Redesigning a nanobody against a Coemansia ACB domain-containing protein

The target, an ACB domain-containing protein from Coemansia: MSFVITNEELKSLHADNPANEVKVAIETAATSDDDGSKQALLAKFLAASKEVTTLTKTPSNDVKLTLYALYKQGLGATPTKPGMLDFVGKKKYEAWEGKKNLKTDEAQQQYIDQVEELKKAEKI

The starting nanobody, numbered sequentially rather than by an antibody scheme: EVQLVESGGGVVQPGGSLRLSCVASRIIVRSTDIAWYRQTPGNQRDWLATIDPFFFDFYADSVKGRFTVSRDNAKNTVYLQMNSLRPEDTALYYCRDSGSGYWGQGTLVTVSS

Modelled complex:
């Protein structure tokens, strides 16, 4: 089953991200996906990124950094070094560097899996 | 150009509370990391707290449990709630947008009896 995200859903779902990164990811999946499987995976990944904002239990700092790294890698972004005074940016960059060898679909799947783990933990 | 304007600073007794505001223009605060720092004369700016678009908040150990960062998307504003203030919290407080690297002008907090 393929998930189709409309332009309006895309704007609502990812208003918090640089619009260009998500748009590029959608275009890349569309141009390289003969059977629709990459577009379906990307749709699930983007849906998971919306679902994570509804969690009521705060994940640990390490899990937050892992989600950030997998999200950026799953969008196909290239890590940029933070500014000198950007303390959290340094931690985010270090986490993302640890994921740089994942292909985008691998990062997307790992992100989905991590969000599902967090959702299961909330059902108690 | 990005503009960040801090406010809410003032003079407060030890143990007191203040809420600082960081009002942004030309950026959307829910789409970027907004961080709070403070600075005393002759020292570098110290990181205190960061709120990111949907990965929750981060705190320096020195303020964890006393300070809380929050965001009001409708007002394009980030807050720093400071409780149980101590004289060593006296400083000029800044917000910073990670995406642009821009700083506000700062708001002064003085904690003294």
């Amino acid at each position: 089953m393929s998930f189709v995200i409309t332009n309006e859903e895309l704007k609502s779902l990812h208003a918090d991200n640089p619009a260009n990164e998500v748009k590029v990811a959608i275009e890349t999946a569309a141009t390289s996906d003969d059977d629709g499987s990459k577009q379906a995976l990307l749709a699930k990944f983007l849906a998971a990124s919306k679902e994570v904002t509804t969690l009521t239990k705060t994940p640990s700092n390490d899990v937050k950094l892992t989600l950030y790294a997998l999200y950026k890698q799953g969008l196909g972004a290239t890590p940029t070094k933070p500014g000198m005074l950007d303390f959290v940016g340094k931690k985010k960059y270090e986490a993302w560097e640890g994921k740089k060898n994942l292909k985008t679909d691998e990062a997307q799947q790992q992100y989905i899996d991590q969000v599902e783990e967090l959702k299961k933990a909330e059902k108690i | 150009e990005v503009q960040l304007v801090e406010s809410g600073g003032g003079v407060v007794q030890p143990g007191g509370s203040l809420r600082l505001s960081c009002v942004a223009s030309r950026i959307i605060v829910r789409s970027t990391d907004i961080a709070w720092y403070r600075q005393t004369p002759g020292n570098q700016r110290d990181w205190l707290a960061t709120i990111d678009p949907f990965f929750f908040d981060f705190y320096a150990d020195s303020v964890k449990g006393r300070f809380t960062v929050s965001r009001d998307n409708a007002k394009n504003t980030v807050y720093l709630q400071m409780n149980s203030l101590r004289p060593e919290d006296t400083a000029l407080y800044y917000c910073r947008d990670s995406g642009s690297g821009y700083w506000g002008q700062g708001t002064l907090v003085t904690v003294s009896s």

All structures and effects described here were predicted, and none was measured.

Modeling suggested that Asp33Arg, the substitution in round 1, cost the binder much of its affinity. Asp33, in CDR1, had formed a salt bridge with the target's Lys92, whereas the variant could not be placed reliably on the target. Arginine probably turned an attraction into a repulsion between positive charges. The starting design remained the parent sequence.

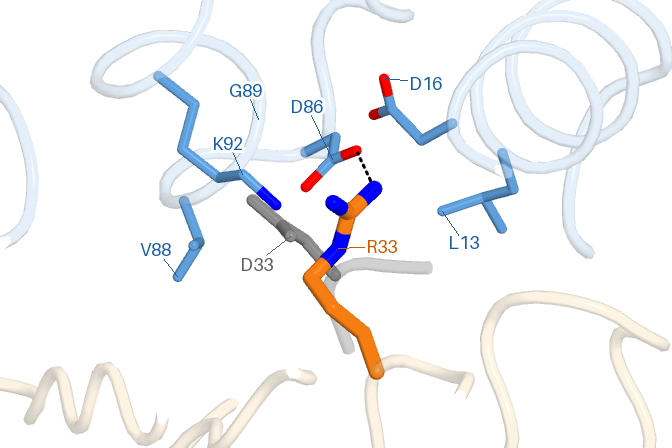
Asp33Arg near the target's Asp86, Val88 and Lys92, with the old side chain in gray, the new one in orange and target residues in blue. Throughout, dashed lines are the polar contacts of just the one model drawn; some don't hold up in repeat predictions, and the text doesn't count them.

Round 2 evaluated Ser31Asp, Pro53Gly, Phe55Tyr and Phe58Ile together, which hurt predicted binding. In the parent, Ser31 had hydrogen-bonded to the backbone of the target's Ala15 and rested against Asp16, while Pro53 and Phe55 only grazed Asp16 and Tyr71, respectively. Phe58, in CDR2, had lain against Asn61, Lys64, Leu65 and Val88. Losing that ring, or putting an acid beside Asp16, could have been costly, but the variant gave no dependable complex to examine. The set was dropped.

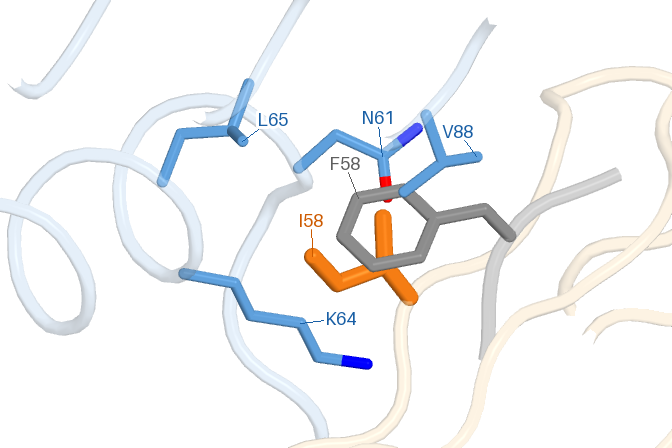
Phe58Ile among the target's Asn61, Lys64, Leu65 and Val88.

Introduced into the parent sequence in round 3, Ser31Trp, Asp52Ser, Phe54Tyr and Phe58Ile produced a large loss in computed binding. The set removed a salt bridge between the binder's Asp52 and the target's Lys92, along with the Phe58 ring. It also replaced the small Ser31 with a bulky residue and added a hydroxyl to the ring that met the target's Tyr71. No clear binding mode emerged, and the loss could not be assigned to any one change. None was kept.

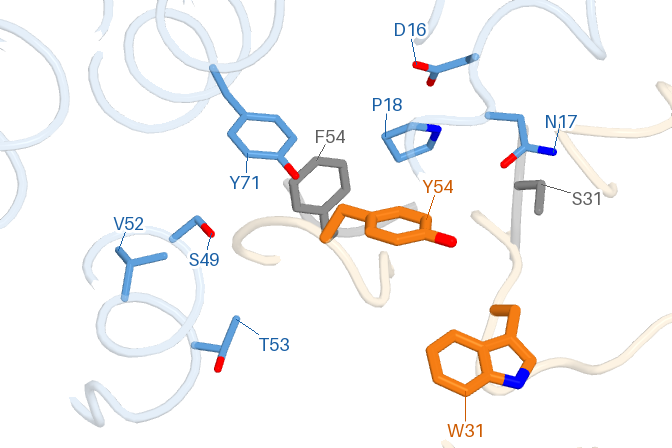
Phe54Tyr and Ser31Trp, with target residues including Asp16, Pro18, Ser49 and Tyr71.

Asp57Ser, in round 4, seemed not to matter for predicted binding. The binder shifted on the target, but serine made the same hydrogen bond to the target's Lys64 that aspartate had. That bond used the binder's backbone, which probably explains why the side chain could change. The parent sequence stayed as it was.

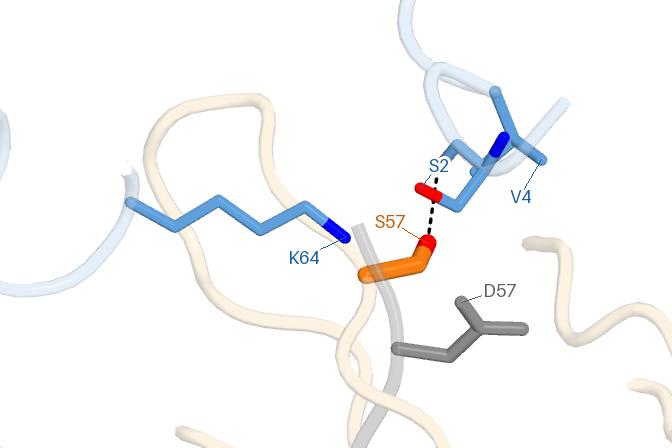
Asp57Ser with the target's Ser2, Val4 and Lys64.

The round 5 binder, carrying Ser31Arg, Phe55Tyr, Phe56Tyr and Asp57Asn, underperformed the parent sequence in modeled binding. The serine that had bonded to the target's Ala15 became long and charged, and the rings beside Tyr71 and Lys64 each gained a hydroxyl. Asparagine could in principle have kept the backbone bond at position 57. With the variant's placement uncertain, the cause stayed unresolved, and the set was discarded.

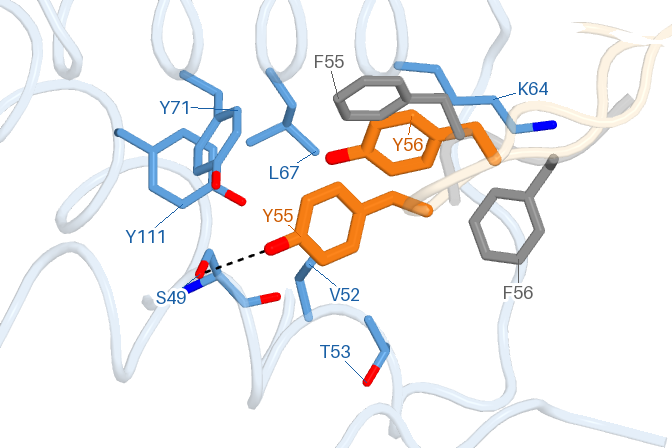
Phe55Tyr and Phe56Tyr, with target residues including Thr53, Lys64, Leu67 and Tyr71.

In round 6, modeling suggested that the binder gained affinity with Phe54Arg, Phe56Met, Asp57Ile and Ser98His. Phe54 had simply leaned on the target's Tyr71. Arg54 kept that contact and also lay against Ser49, hydrogen-bonding to both its backbone and its side chain. Arginine suits such a spot because its long stem can rest on a ring while its tip donates hydrogen bonds. Met56 took over the contact with Lys64, and Ile57 retained the backbone bond to it. In CDR3, His98 preserved serine's hydrogen bond to the target's Asp86 and added close contact with that residue.

The binder also moved, with its Arg96 gaining a hydrogen bond to the backbone of the target's Met84 and its Trp103 leaving Leu85. This round alone could not divide the credit, and all four substitutions entered the new parent sequence.

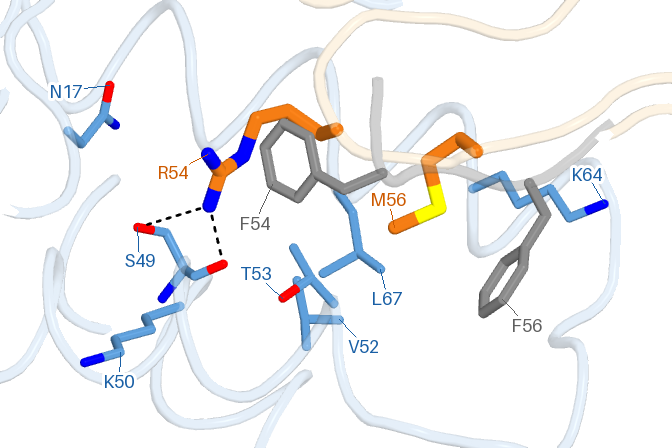
Phe54Arg and Phe56Met, with target residues including Ser49, Val52, Thr53 and Lys64.

Round 7 tested Thr50Tyr, which badly hurt predicted binding and was not retained. The compact Thr50 had sat against the target's Val88, as did the binder's Trp47 and Phe58. The tyrosine variant found no convincing fit, plausibly because there was no room for another ring in that cluster.

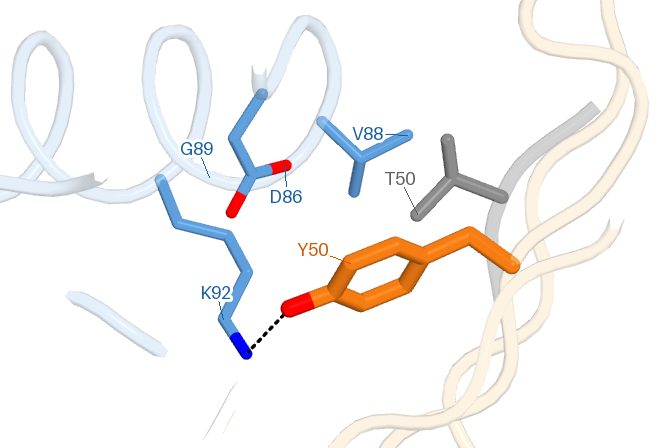
Thr50Tyr beside the target's Asp86, Val88, Gly89 and Lys92.

Added to the parent sequence in round 8, Asp33Asn, Thr50Ser, Met56Leu and Phe58Leu produced a steep fall in expected binding. Each looked conservative, but together they removed a charge paired with the target's Lys92, trimmed a methyl group near Val88, and reshaped the side chains touching Lys64. The complex could no longer be modeled reliably, leaving the individual effects unknown, and the parent was kept.

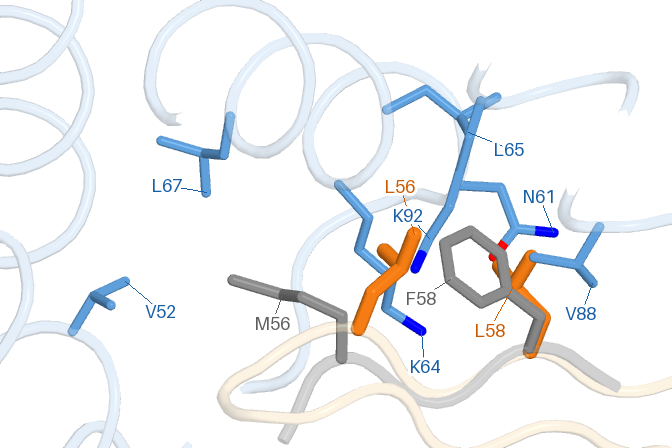
Phe58Leu and Met56Leu laid onto the earlier design's pose, with target residues including Lys64, Leu65 and Val88.

Phe58Tyr, in round 9, appeared very damaging to predicted binding and was set aside. It added only a hydroxyl, yet the variant had no well-defined position on the target. The phenylalanine had fitted among the target's Asn61, Lys64, Leu65 and Val88, a site that may lack the space or the hydrogen-bonding partner that a hydroxyl needs.

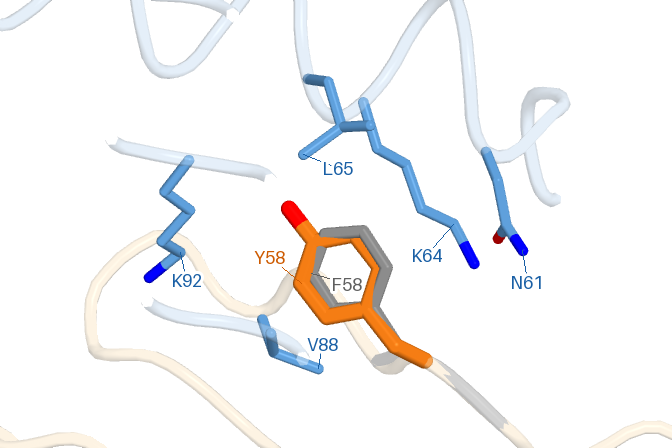
Phe58Tyr laid onto the earlier design's pose, among the target's Asn61, Lys64, Leu65, Val88 and Lys92.

The binder carrying Arg54Ile in round 10 fell short of the parent sequence in computed binding. Isoleucine still touched the target's Tyr71 but lost all contact with Ser49, including the hydrogen bonds. Like the original phenylalanine, it offered only a nonpolar surface, which suggested that arginine's reach and polar tip were useful. Arg54 stayed.

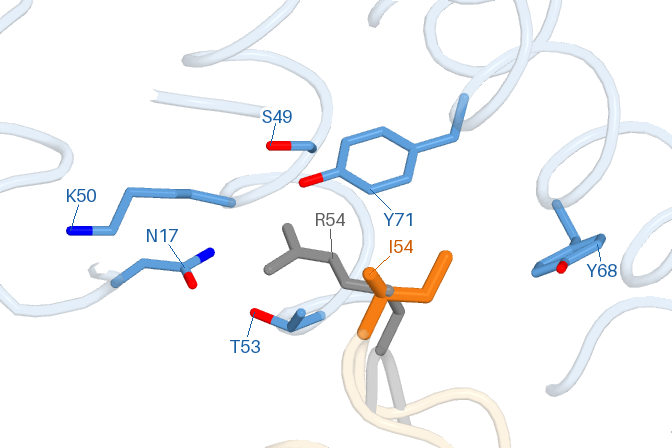
Arg54Ile with target residues including Ser49, Thr53 and Tyr71.

Modeling of Phe58Val in round 11 suggested a large loss of affinity, and no trustworthy complex was obtained. Valine is hydrophobic but probably too short to span the target surface from Asn61 and Leu65 to Val88. Taken with the tyrosine result, this pointed to a site that selects for shape as well as nonpolar character. Phe58 was retained.

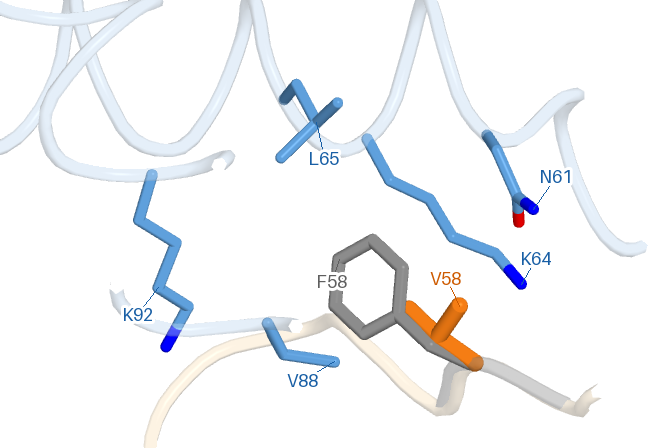
Phe58Val laid onto the earlier design's pose, among the target's Asn61, Lys64, Leu65, Val88 and Lys92.

Round 12 evaluated Asp52Leu, Arg54Leu, Phe55Trp and Ile57Ala, which together sharply weakened predicted binding. The leucines could supply neither Asp52's salt bridge to the target's Lys92 nor Arg54's hydrogen bonds to Ser49. Tryptophan enlarged a ring that by now rested on Thr53, while alanine shortened a residue that bonded through its backbone. The lost polar contacts were plausible causes, but the variant's pose was too uncertain to tell, and it was dropped.

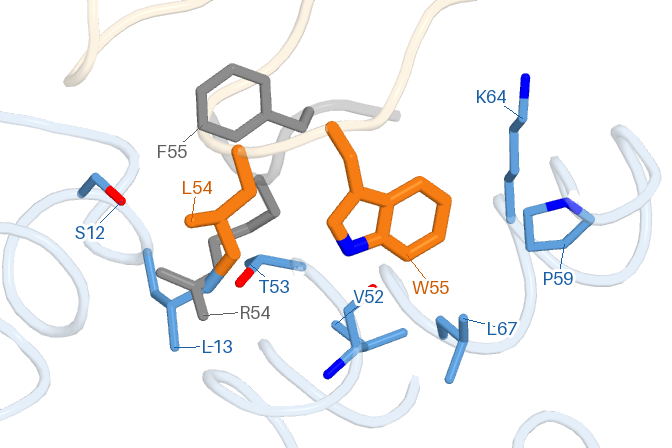
Arg54Leu and Phe55Trp, with target residues including Val52, Thr53, Lys64 and Leu67.

Placed in the parent sequence in round 13, Asp33Pro produced a large loss in modeled binding, with no reliable placement on the target. Proline cannot form a salt bridge with the target's Lys92 and may also have strained the binder's backbone. Both proline and arginine took away the negative charge, the simplest shared explanation. Asp33 was kept.

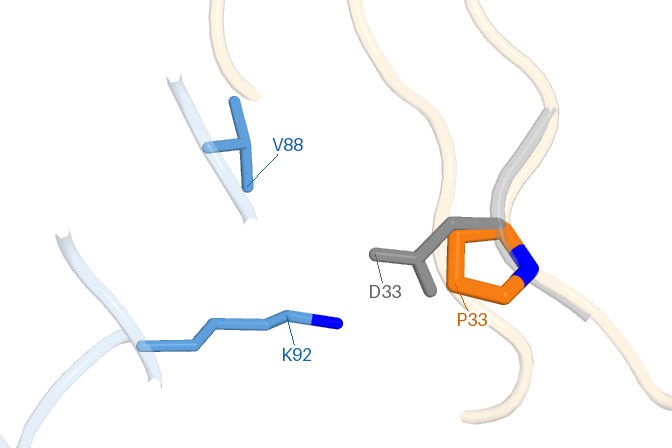
Asp33Pro laid onto the earlier design's pose, beside the target's Val88 and Lys92.

Phe55Leu, in round 14, seemed to help predicted binding greatly. Leucine lay against the target's Thr53 just as phenylalanine had, and the binder's Arg54 actually lost its hydrogen bond to the Ser49 side chain. The contacts therefore did not explain the gain, although a smaller side chain may have settled more easily against the helix. This variant became the parent sequence.

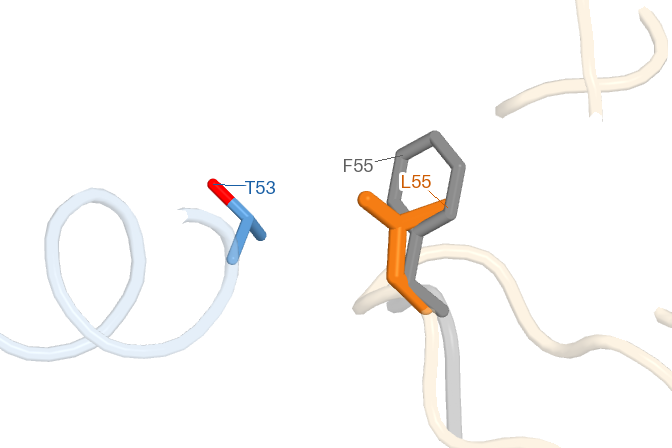
Phe55Leu next to the target's Thr53.

The round 15 binder, carrying the reversion His98Ser, fell far below the parent sequence in predicted binding. Histidine had been pressed against the target's Asp86, whereas serine offered a hydrogen bond to it. Elsewhere, the binder's Met56 picked up Leu67 and its Arg96 picked up Asp86, but Leu55 lost Thr53. The new contacts evidently did not compensate, suggesting that the broader histidine ring helped seat the binder. His98 stayed.

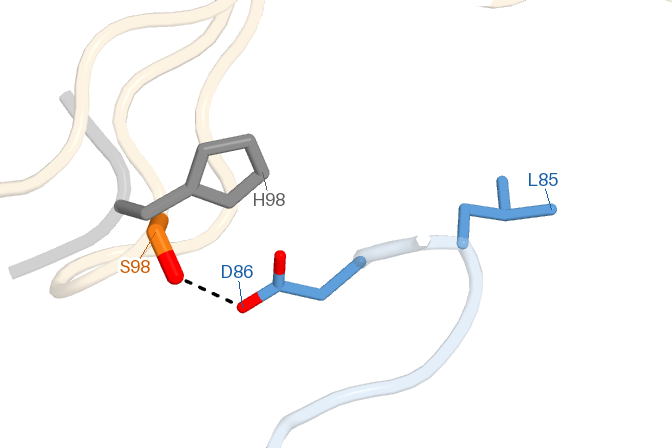
His98Ser beside the target's Leu85 and Asp86.

Modeling suggested that Ile28Asp, in round 16, increased the binder's affinity. Ile28, in CDR1, had made no consistent contact with the target, and aspartate only brushed Pro18. Farther away, the binder's Phe58 gained contact with Lys92. So light a touch at position 28 hardly explained the improvement, which may have been indirect. Asp28 joined the parent sequence.

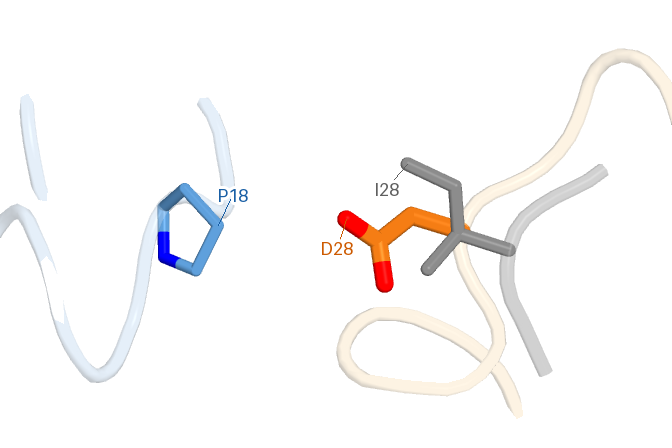
Ile28Asp near the target's Pro18.

Round 17 evaluated Arg54Ile in this updated parent, where it severely hurt predicted binding. Arginine had hydrogen-bonded to the backbone of the target's Ser49 and stretched across Ser49, Thr53 and Tyr71. Isoleucine kept only Tyr71, and the binder's Asp52 and Phe58 both lost their snug contact with Lys92. The penalty exceeded that of round 10, perhaps because Arg54 now helped position more of CDR2. The substitution was not kept.

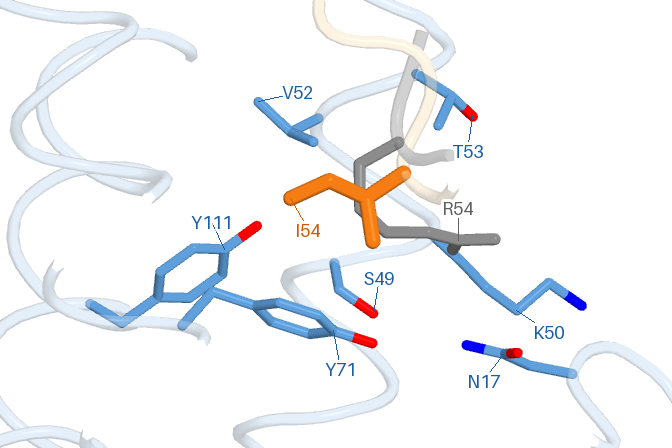
Arg54Ile with target residues including Ser49, Val52, Thr53 and Tyr71.

The best design overall came from round 16 and carried Ile28Asp, Phe54Arg, Phe55Leu, Phe56Met, Asp57Ile and Ser98His. It was predicted to bind far better than the starting nanobody, through a confidently modeled interface.

Its sequence: EVQLVESGGGVVQPGGSLRLSCVASRIDVRSTDIAWYRQTPGNQRDWLATIDPRLMIFYADSVKGRFTVSRDNAKNTVYLQMNSLRPEDTALYYCRDHGSGYWGQGTLVTVSS

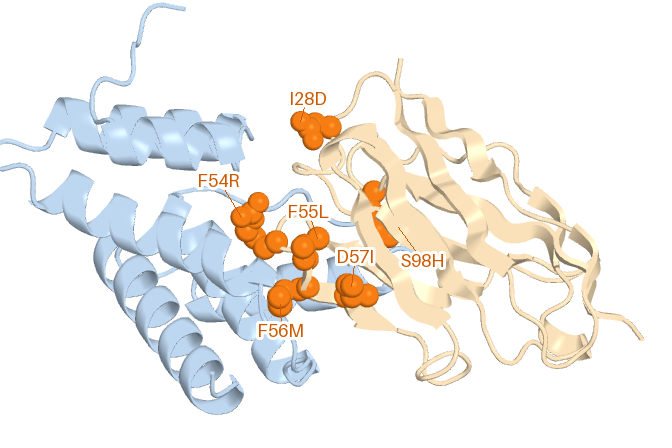
The whole final complex, with the target in pale blue, the binder in pale orange and the side chains that differ from the start as orange spheres.

Against this target, the predictions favored aspartates at binder positions 33 and 52 to pair with the target's Lys92, although only position 33 was tested alone. Around the target's Val88, they favored a compact threonine at 50 and phenylalanine at 58, alongside the untested framework residue Trp47. They preferred arginine at 54, reaching from Tyr71 to the Ser49 backbone, leucine at 55 against Thr53, and histidine at 98 against Asp86. The binder's Tyr37, Arg96 and Trp103, never varied, held the target's Met84 and Leu85.

Position 57 bonded to the target's Lys64 through its backbone and accepted different side chains. Met56 fitted against Val52 and Lys64 but was never assessed alone, and aspartate was favored at the edge, at 28, for unclear reasons. The predictions argued against removing the acid at 33, adding bulk at 50, shrinking or hydroxylating the ring at 58, using a short nonpolar residue at 54, or returning to serine at 98.